Engineer: The target is an ABM domain-containing protein. Its site spans helices, strands and loops, and the binder is an antibody Fv.

The target sequence is: MIYITVKKKLKPGTAEAYLAASQAYTDATRAEPGNLFYEHYRSVDDPDTILTIEAFTDKAAGEAHVNTDHFQNGVDGDAKQYIAERPDIMYIDAADRDGWDKMSEF

The starting binder is: VH: QVQLQQSGPELVRPGASVKMSCKASGYVDPFDDFHWVKQRPGQALEWIGMIFPVFDSVTLNQKFRGKATLNVDKSSNTAYMQLSSLTSEDSAVYYCARLFSEDNYWGQGTTLTVSS VL: DIQMTQSPASLSASVGETVTITCRASENVKKFVTWYQQKQGKSPQLLVYNASKLAEGVPSRFSGSGSGTQFSLKINSLQPEDFGGYFCQHYRGSPRTFGGGTKLEVK

Here is the predicted structure of the unmutated complex.
Amino acid sequence: MIYITVKKKLKPGTAEAYLAASQAYTDATRAEPGNLFYEHYRSVDDPDTILTIEAFTDKAAGEAHVNTDHFQNGVDGDAKQYIAERPDIMYIDAADRDGWDKMSEF
Amino acid sequence: QVQLQQSGPELVRPGASVKMSCKASGYVDPFDDFHWVKQRPGQALEWIGMIFPVFDSVTLNQKFRGKATLNVDKSSNTAYMQLSSLTSEDSAVYYCARLFSEDNYWGQGTTLTVSS
Amino acid sequence: DIQMTQSPASLSASVGETVTITCRASENVKKFVTWYQQKQGKSPQLLVYNASKLAEGVPSRFSGSGSGTQFSLKINSLQPEDFGGYFCQHYRGSPRTFGGGTKLEVK
């Protein structure tokens, strides 16, 4: 599993516009056979920060993703206009994982 | 802004191998691609391939399979291309680039001369 | 592979003239076409991306148009700095082929 997290600082007050404009890219990415998830979360402490988490089954799925029309047209599409500064990104090649597990404490 | 600094000119004999580097200053995220492009004197640009560091994904033009090998060192933001079994046809300027929408930055080029 | 057929291969024009350079893709590439300027001995410079979007800092006398298989770069009112090489490239899939180039020379 290739697990990716992207922290996006938005222009003030634009989080709803960002999410609305990003919907087409989000839907297209989720439709890829190799996409495990693609999800947006708002920061509780900073409503202008979006965390995007995404995962692809393997390196081949990642190669397919970067060759899609929606990726080649531009990540986030029109929602990119609401990003205030270069996003932070972290990724992990978690070869022994294939998605979420249930927490045993609950 | 990203700046791409390529390694210096190379003069090599036929049959040898060469390895070129392309260092990105002001590194952007691992989703940024590295492309390699060949240009012989007076000829059109020829796309060799690309690497996406986040997926460790290499896509080569079929013409360059067995000729070119692409790698990246993520810790130093440096892309590498190795060319093997060199012939006079490999004498060219080689560019590295970032070619993604308006994110379009080119290195200065590396001149390779293959001479007997 | 998708071939990009660029024409003309060379073009002579005077300062102040309007010129058009064309590229034909052998297959539908939607709007995934870039146009570059290349001065002799220099690396390419982006002019237009996504067929018609003008890159930042490029003069408004440059314009791109087209979709599918037919693409054009238009330069209105040529300036002395506009003479040089021009290339199209598609980026719908791989390999990302370039047009053969156009050499724009002063008349």

Analyst: The structures and binding effects here, however plausible, are computed and not measured. H: and L: mark the binder's heavy and light chains, and target residues have no prefix. Numbering runs sequentially along each chain, with no antibody scheme.

Engineer: In the first round, does H:F55->Y in CDR-H2 leave binding intact?

Analyst: Yes, predicted binding is essentially untouched. The phenylalanine rests against I2, I4, F56, G62, H65 and V66. Tyrosine trades I2 for F71 and hydrogen bonds to E54 and H65, but CDR-H1 loses some packing, which may offset those gains. The starting design remains the current lead.

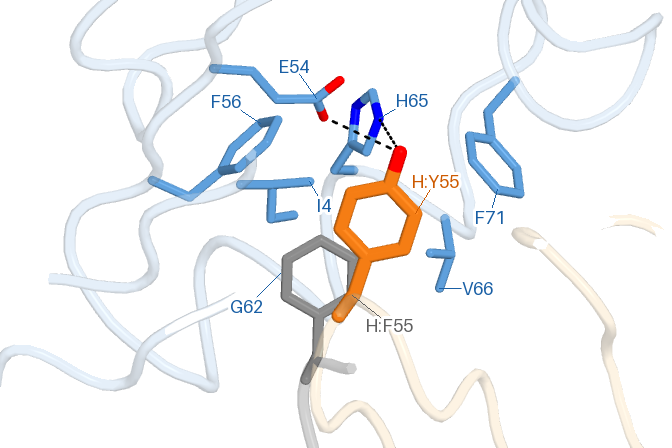
H:F55->Y near I4, E54, H65 and F71, with the old side chain gray, the new one orange and target residues blue. These views use one predicted model apiece and draw its polar contacts as dashes; only those that persist from model to model count as bonds in the text.

Engineer: Are H:V54->A and H:D56->G together bad news for binding?

Analyst: Yes, the prediction is bad news. H:V54 packs against I4 and Y91, and H:D56 forms a salt bridge with K59. Trimming both plausibly gives up those contacts, but the variant has no reliable pose, and neither mutation can be blamed alone.

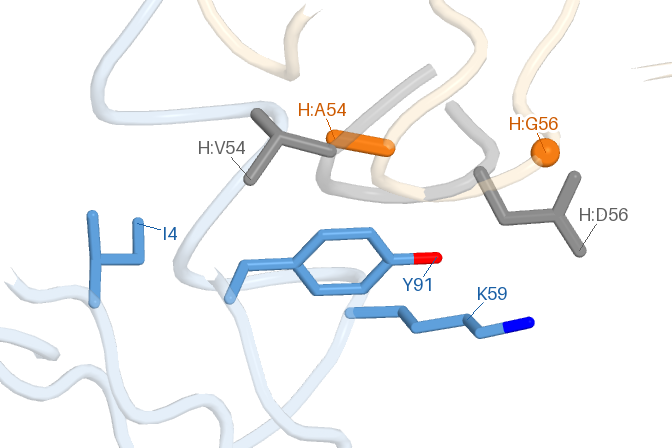
H:V54->A and H:D56->G with I4, K59 and Y91.

Engineer: How would binding shift with H:D56->E alone?

Analyst: It would likely weaken, by prediction. Glutamate keeps the charge that pairs with K59 but is longer, so reach may matter as well as charge. No dependable pose is available to confirm that.

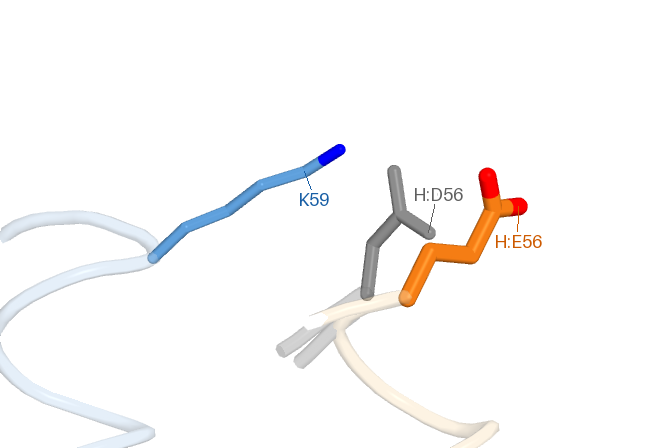
H:D56->E with K59.

Engineer: Which direction does affinity move with L:G93->N in CDR-L3?

Analyst: Upward in the prediction, so it joins the current lead. Glycine has no steady contact, and asparagine only grazes D69, Q72 and N73. The benefit may be indirect: H:T59 gains a hydrogen bond to N67 and H:F100 a backbone one to K80, although some heavy-chain packing is lost, including H:V54 against I4.

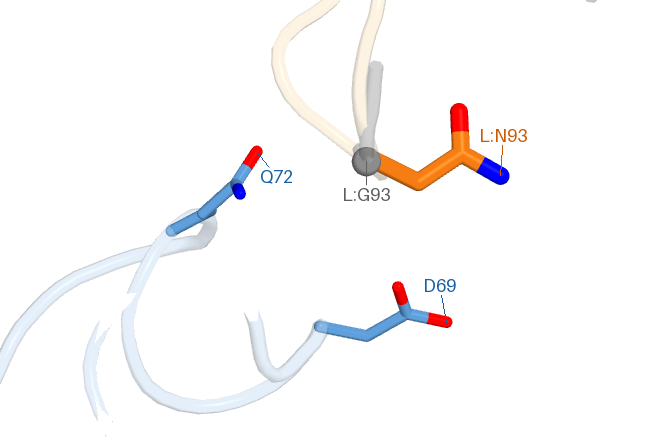
L:G93->N with D69 and Q72, the old binder laid onto the new pose.

Engineer: Does L:N50->D in CDR-L2 favour binding or disfavour it?

Analyst: It is predicted to favour it, and it is kept. The contacts do not explain why. A faint touch on D78 becomes a close approach of two negative charges, and H:E102 loses its salt bridge with K80.

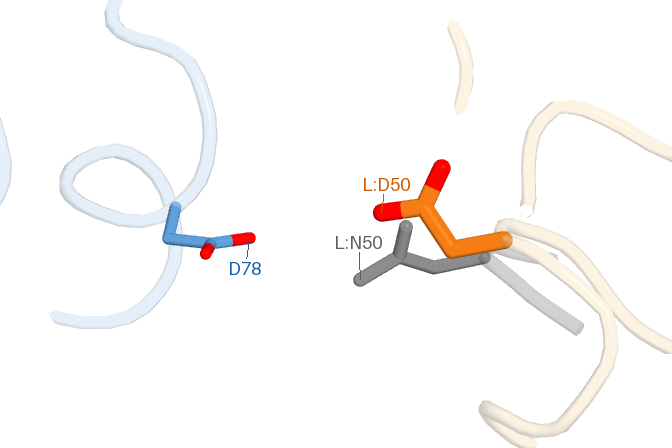
L:N50->D beside D78.

Engineer: Do H:V54->L and, in CDR-H3, H:Y105->L leave binding intact?

Analyst: Yes, and predicted binding improves, so both carry forward. The longer H:L54 reaches I4 as well as Y91, while H:L105 gives up the tyrosine's slight contact with R86. Elsewhere, H:D103 gains a salt bridge with R86, H:S57 a hydrogen bond to E63, and H:M50 packing against V66. Better filling of the hydrophobic patch may help, but the two mutations are not separated.

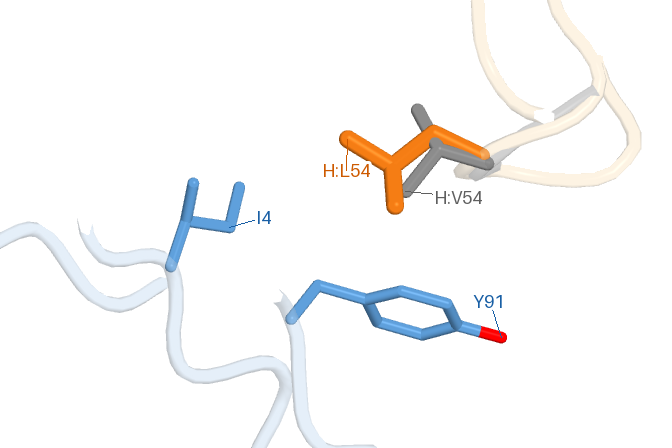
H:V54->L with I4 and Y91.

Engineer: Is L:Y91->R in CDR-L3 bad news for binding?

Analyst: Yes, very bad news in the prediction. The tyrosine lies against N73 and makes a backbone hydrogen bond to it. A flexible, charged arginine may not replace the ring's support, though the variant yields no trustworthy pose.

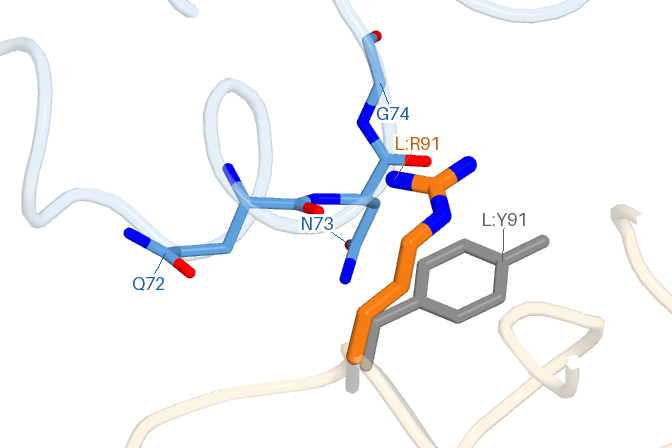
L:Y91->R with Q72, N73 and G74, the variant laid onto the earlier design's pose.

Engineer: How would binding shift if CDR-H1 took on H:F31->L?

Analyst: It is not expected to shift much, so phenylalanine stays. H:F31 has no steady contact in the current lead, whereas leucine packs against I89 and Y91. That extra contact brings no evident benefit.

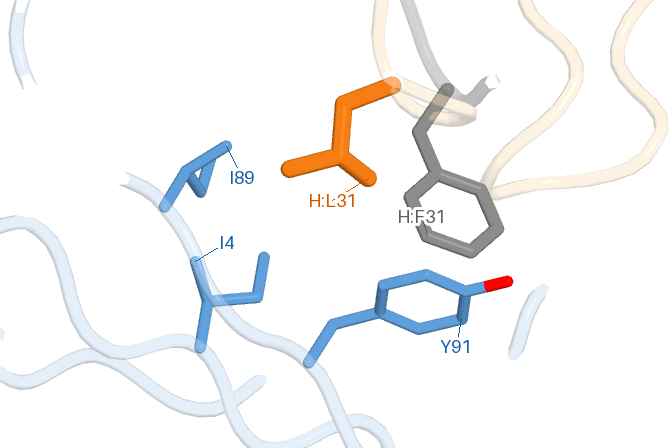
H:F31->L with I4, I89 and Y91.

Engineer: Which direction does affinity move with H:D32->Y in CDR-H1 plus H:E102->D in CDR-H3?

Analyst: Computed affinity moves upward, and both enter the current lead. H:E102 only packs against K80, while the shorter aspartate forms a salt bridge with it. H:D32 brushes R86, and its replacement brushes F71 and V75. The salt bridge is a tempting explanation, but either mutation could be responsible.

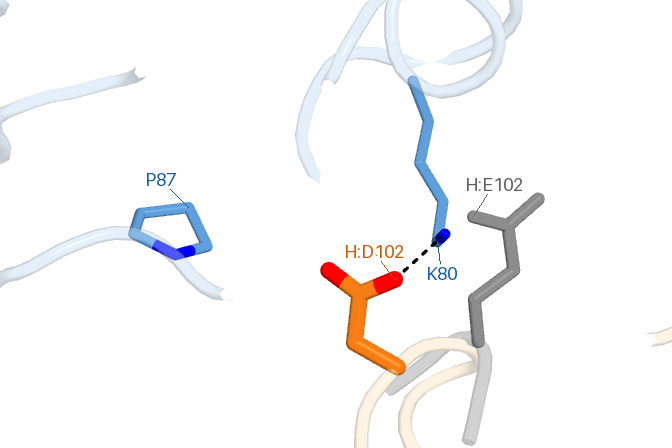
H:E102->D with K80 and P87.

Engineer: Does H:F100->M in CDR-H3 favour binding or disfavour it?

Analyst: It disfavours modelled binding. Methionine keeps the contact with F71 and adds Q72, yet fares worse. An aromatic ring may suit F71 better than a flexible chain does.

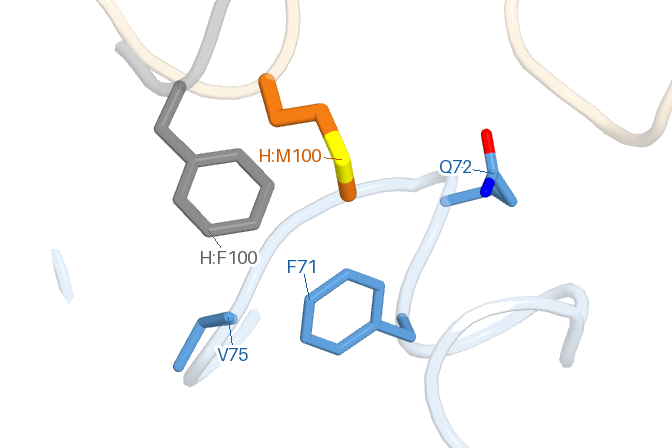
H:F100->M with F71, Q72 and V75.

Engineer: Does H:D56->Y leave binding intact?

Analyst: No, it severely impairs predicted binding. The salt bridge and packing with K59 disappear, and tyrosine merely skims E63. Together with the earlier rounds, this suggests the position needs a short acid.

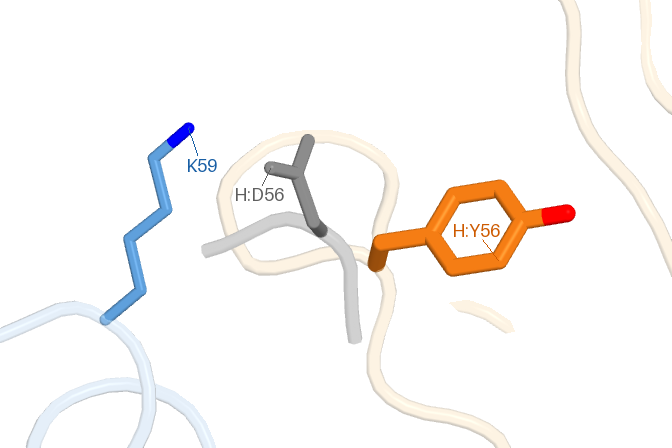
H:D56->Y with K59.

Engineer: Is pairing H:S101->Y in CDR-H3 with L:F32->W in CDR-L1 bad news?

Analyst: Yes, predicted binding falls sharply. H:S101 hardly reaches K80, whereas tyrosine packs against V75. Tryptophan keeps the phenylalanine's contact with N73 and adds a hydrogen bond. H:M50 loses V66, but the contacts do not explain so large a drop or show which mutation causes it.

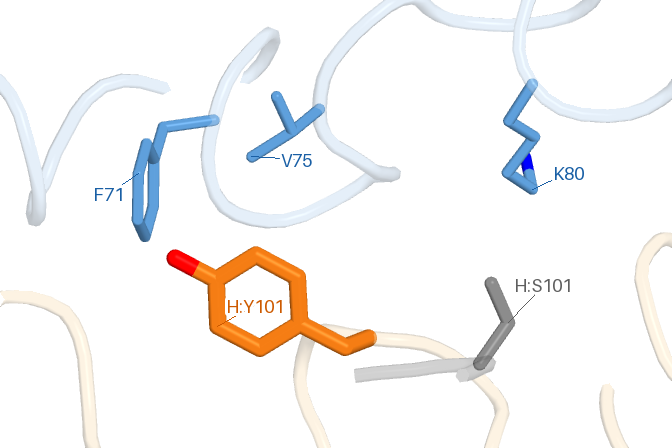
H:S101->Y with F71, V75 and K80.

Engineer: How would binding shift with H:D29->F in CDR-H1?

Analyst: It is expected to weaken greatly. Aspartate sits against I89, but phenylalanine finds no steady partner despite being hydrophobic. H:L54 also loses I4 and H:D56 its packing against K59, so the larger residue may disturb how the loops sit.

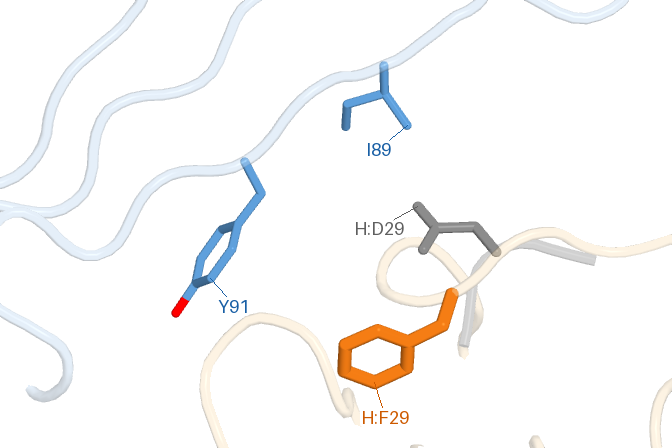
H:D29->F with I89 and Y91.

Engineer: Which direction does affinity move with H:L54->P?

Analyst: Steeply downward in the prediction. Leucine now covers I2, I4 and Y91, while proline retains only Y91, and H:S57 loses its hydrogen bond to E63. Proline's short reach and constrained backbone probably both count against it.

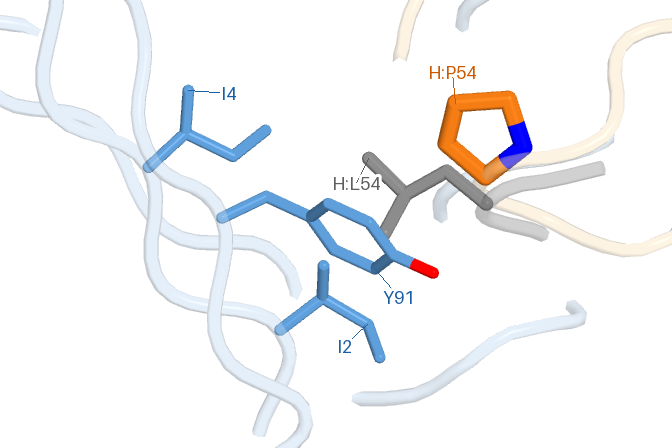
H:L54->P with I2, I4 and Y91.

Engineer: Do H:F55->W and L:F32->V together favour binding or disfavour it?

Analyst: They strongly disfavour computed binding. Tryptophan adds F56 and Y91 to the phenylalanine's contacts, and valine still meets N73. However, H:M50 loses V66, H:L54 loses I4, and H:S57 loses its bond to E63. The bigger ring may crowd its neighbours, though the light-chain mutation could equally be at fault.

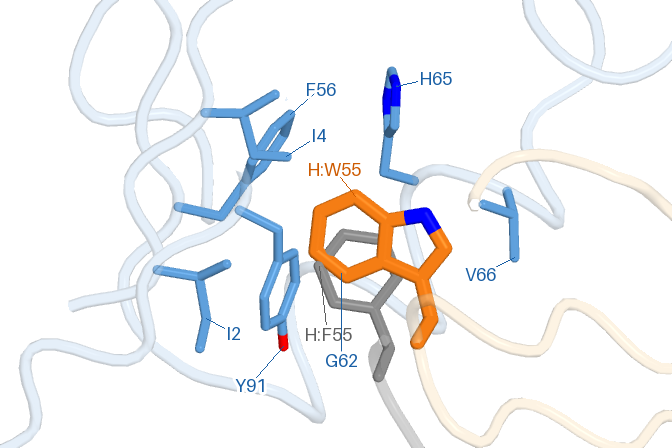
H:F55->W among I2, I4, F56, V66 and Y91.

Engineer: Does H:F52->Q in CDR-H2 leave binding intact?

Analyst: No, it is predicted to impair binding badly. Phenylalanine spans V66 and F71, whereas glutamine keeps only V66. A polar amide seems a poor substitute for a ring on this hydrophobic surface.

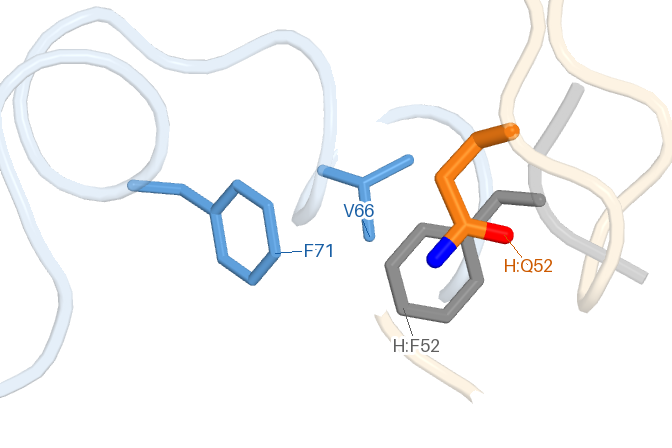
H:F52->Q with V66 and F71.

Engineer: Is H:S57->N, in the same loop, bad news?

Analyst: Yes, modelled binding is weaker. Asparagine preserves the serine's hydrogen bond and packing with E63 and also reaches V66, so the contacts leave the decline unexplained.

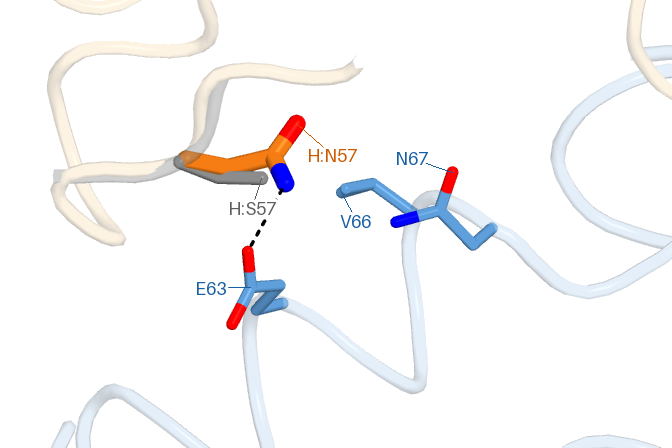
H:S57->N with E63, V66 and N67.

Engineer: How would binding shift with H:D29->H and H:Y32->R?

Analyst: It would likely weaken a great deal, by prediction. Histidine scarcely keeps the aspartate's contact with I89. Arginine exchanges light touches on F71 and V75 for a place near the positive R86, which H:R98 also approaches. Repulsion is plausible, but replacing H:D29 is already costly in an earlier round.

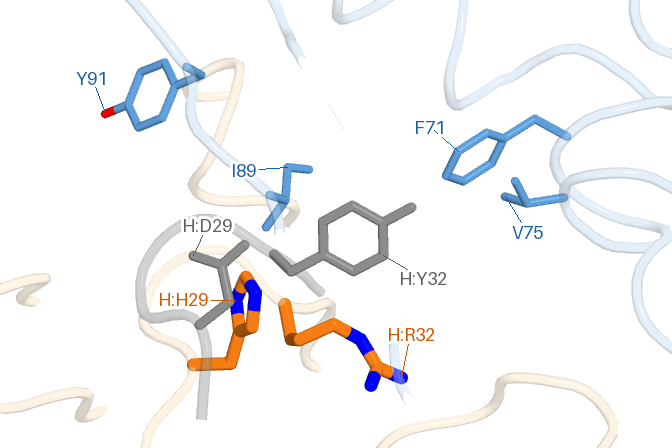
H:Y32->R and H:D29->H with F71, V75, I89 and Y91.

Engineer: Which design comes out best overall?

Analyst: The one carrying H:D32->Y, H:V54->L, H:E102->D, H:Y105->L, L:N50->D and L:G93->N. It is predicted to bind far better than the start, with moderate confidence in the modelled interface.

Its sequence is: VH: QVQLQQSGPELVRPGASVKMSCKASGYVDPFYDFHWVKQRPGQALEWIGMIFPLFDSVTLNQKFRGKATLNVDKSSNTAYMQLSSLTSEDSAVYYCARLFSDDNLWGQGTTLTVSS VL: DIQMTQSPASLSASVGETVTITCRASENVKKFVTWYQQKQGKSPQLLVYDASKLAEGVPSRFSGSGSGTQFSLKINSLQPEDFGGYFCQHYRNSPRTFGGGTKLEVK

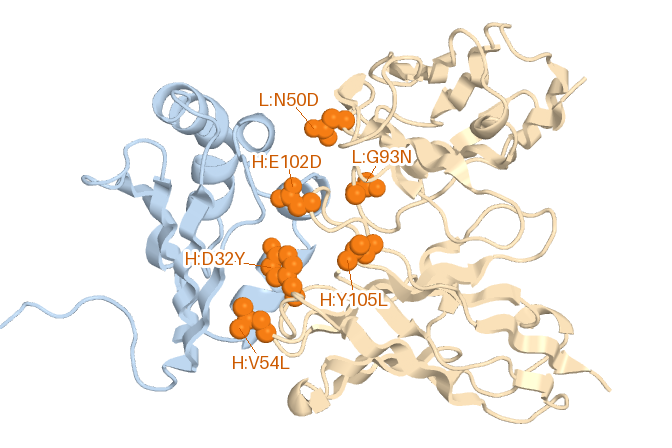
The whole final complex, with the target pale blue, the binder pale orange and side chains that differ from the start as orange spheres.

Engineer: What does this target want from a binder?

Analyst: The predictions favour a hydrophobic centre built on CDR-H2. That means an aromatic H:F52 across V66 and F71, an aliphatic H:L54 reaching I2, I4 and Y91, and phenylalanine or tyrosine at H:55. From CDR-H3, H:F100 adds another ring against F71.

Around that centre they favour short acids facing the target's positive residues. The clearest case is H:D56 with K59, while H:D102 with K80 and H:D103 with R86 appear in the model without being tested alone. A small H:S57 suits E63, H:D29 is best retained beside I89, and L:Y91 and L:F32 cover N73. L:N93 and L:D50 each improve predicted binding, though their own contacts do not show why.

The predictions argue against lengthening or removing the acid at H:56, proline at H:54, glutamine at H:52 and arginine at L:91. Paired mutations also suggest caution with tryptophan at H:55 or L:32, and with positive charge near R86. Extra contacts alone are a poor guide, since several variants touch more of the target at the mutated position yet are predicted to bind worse.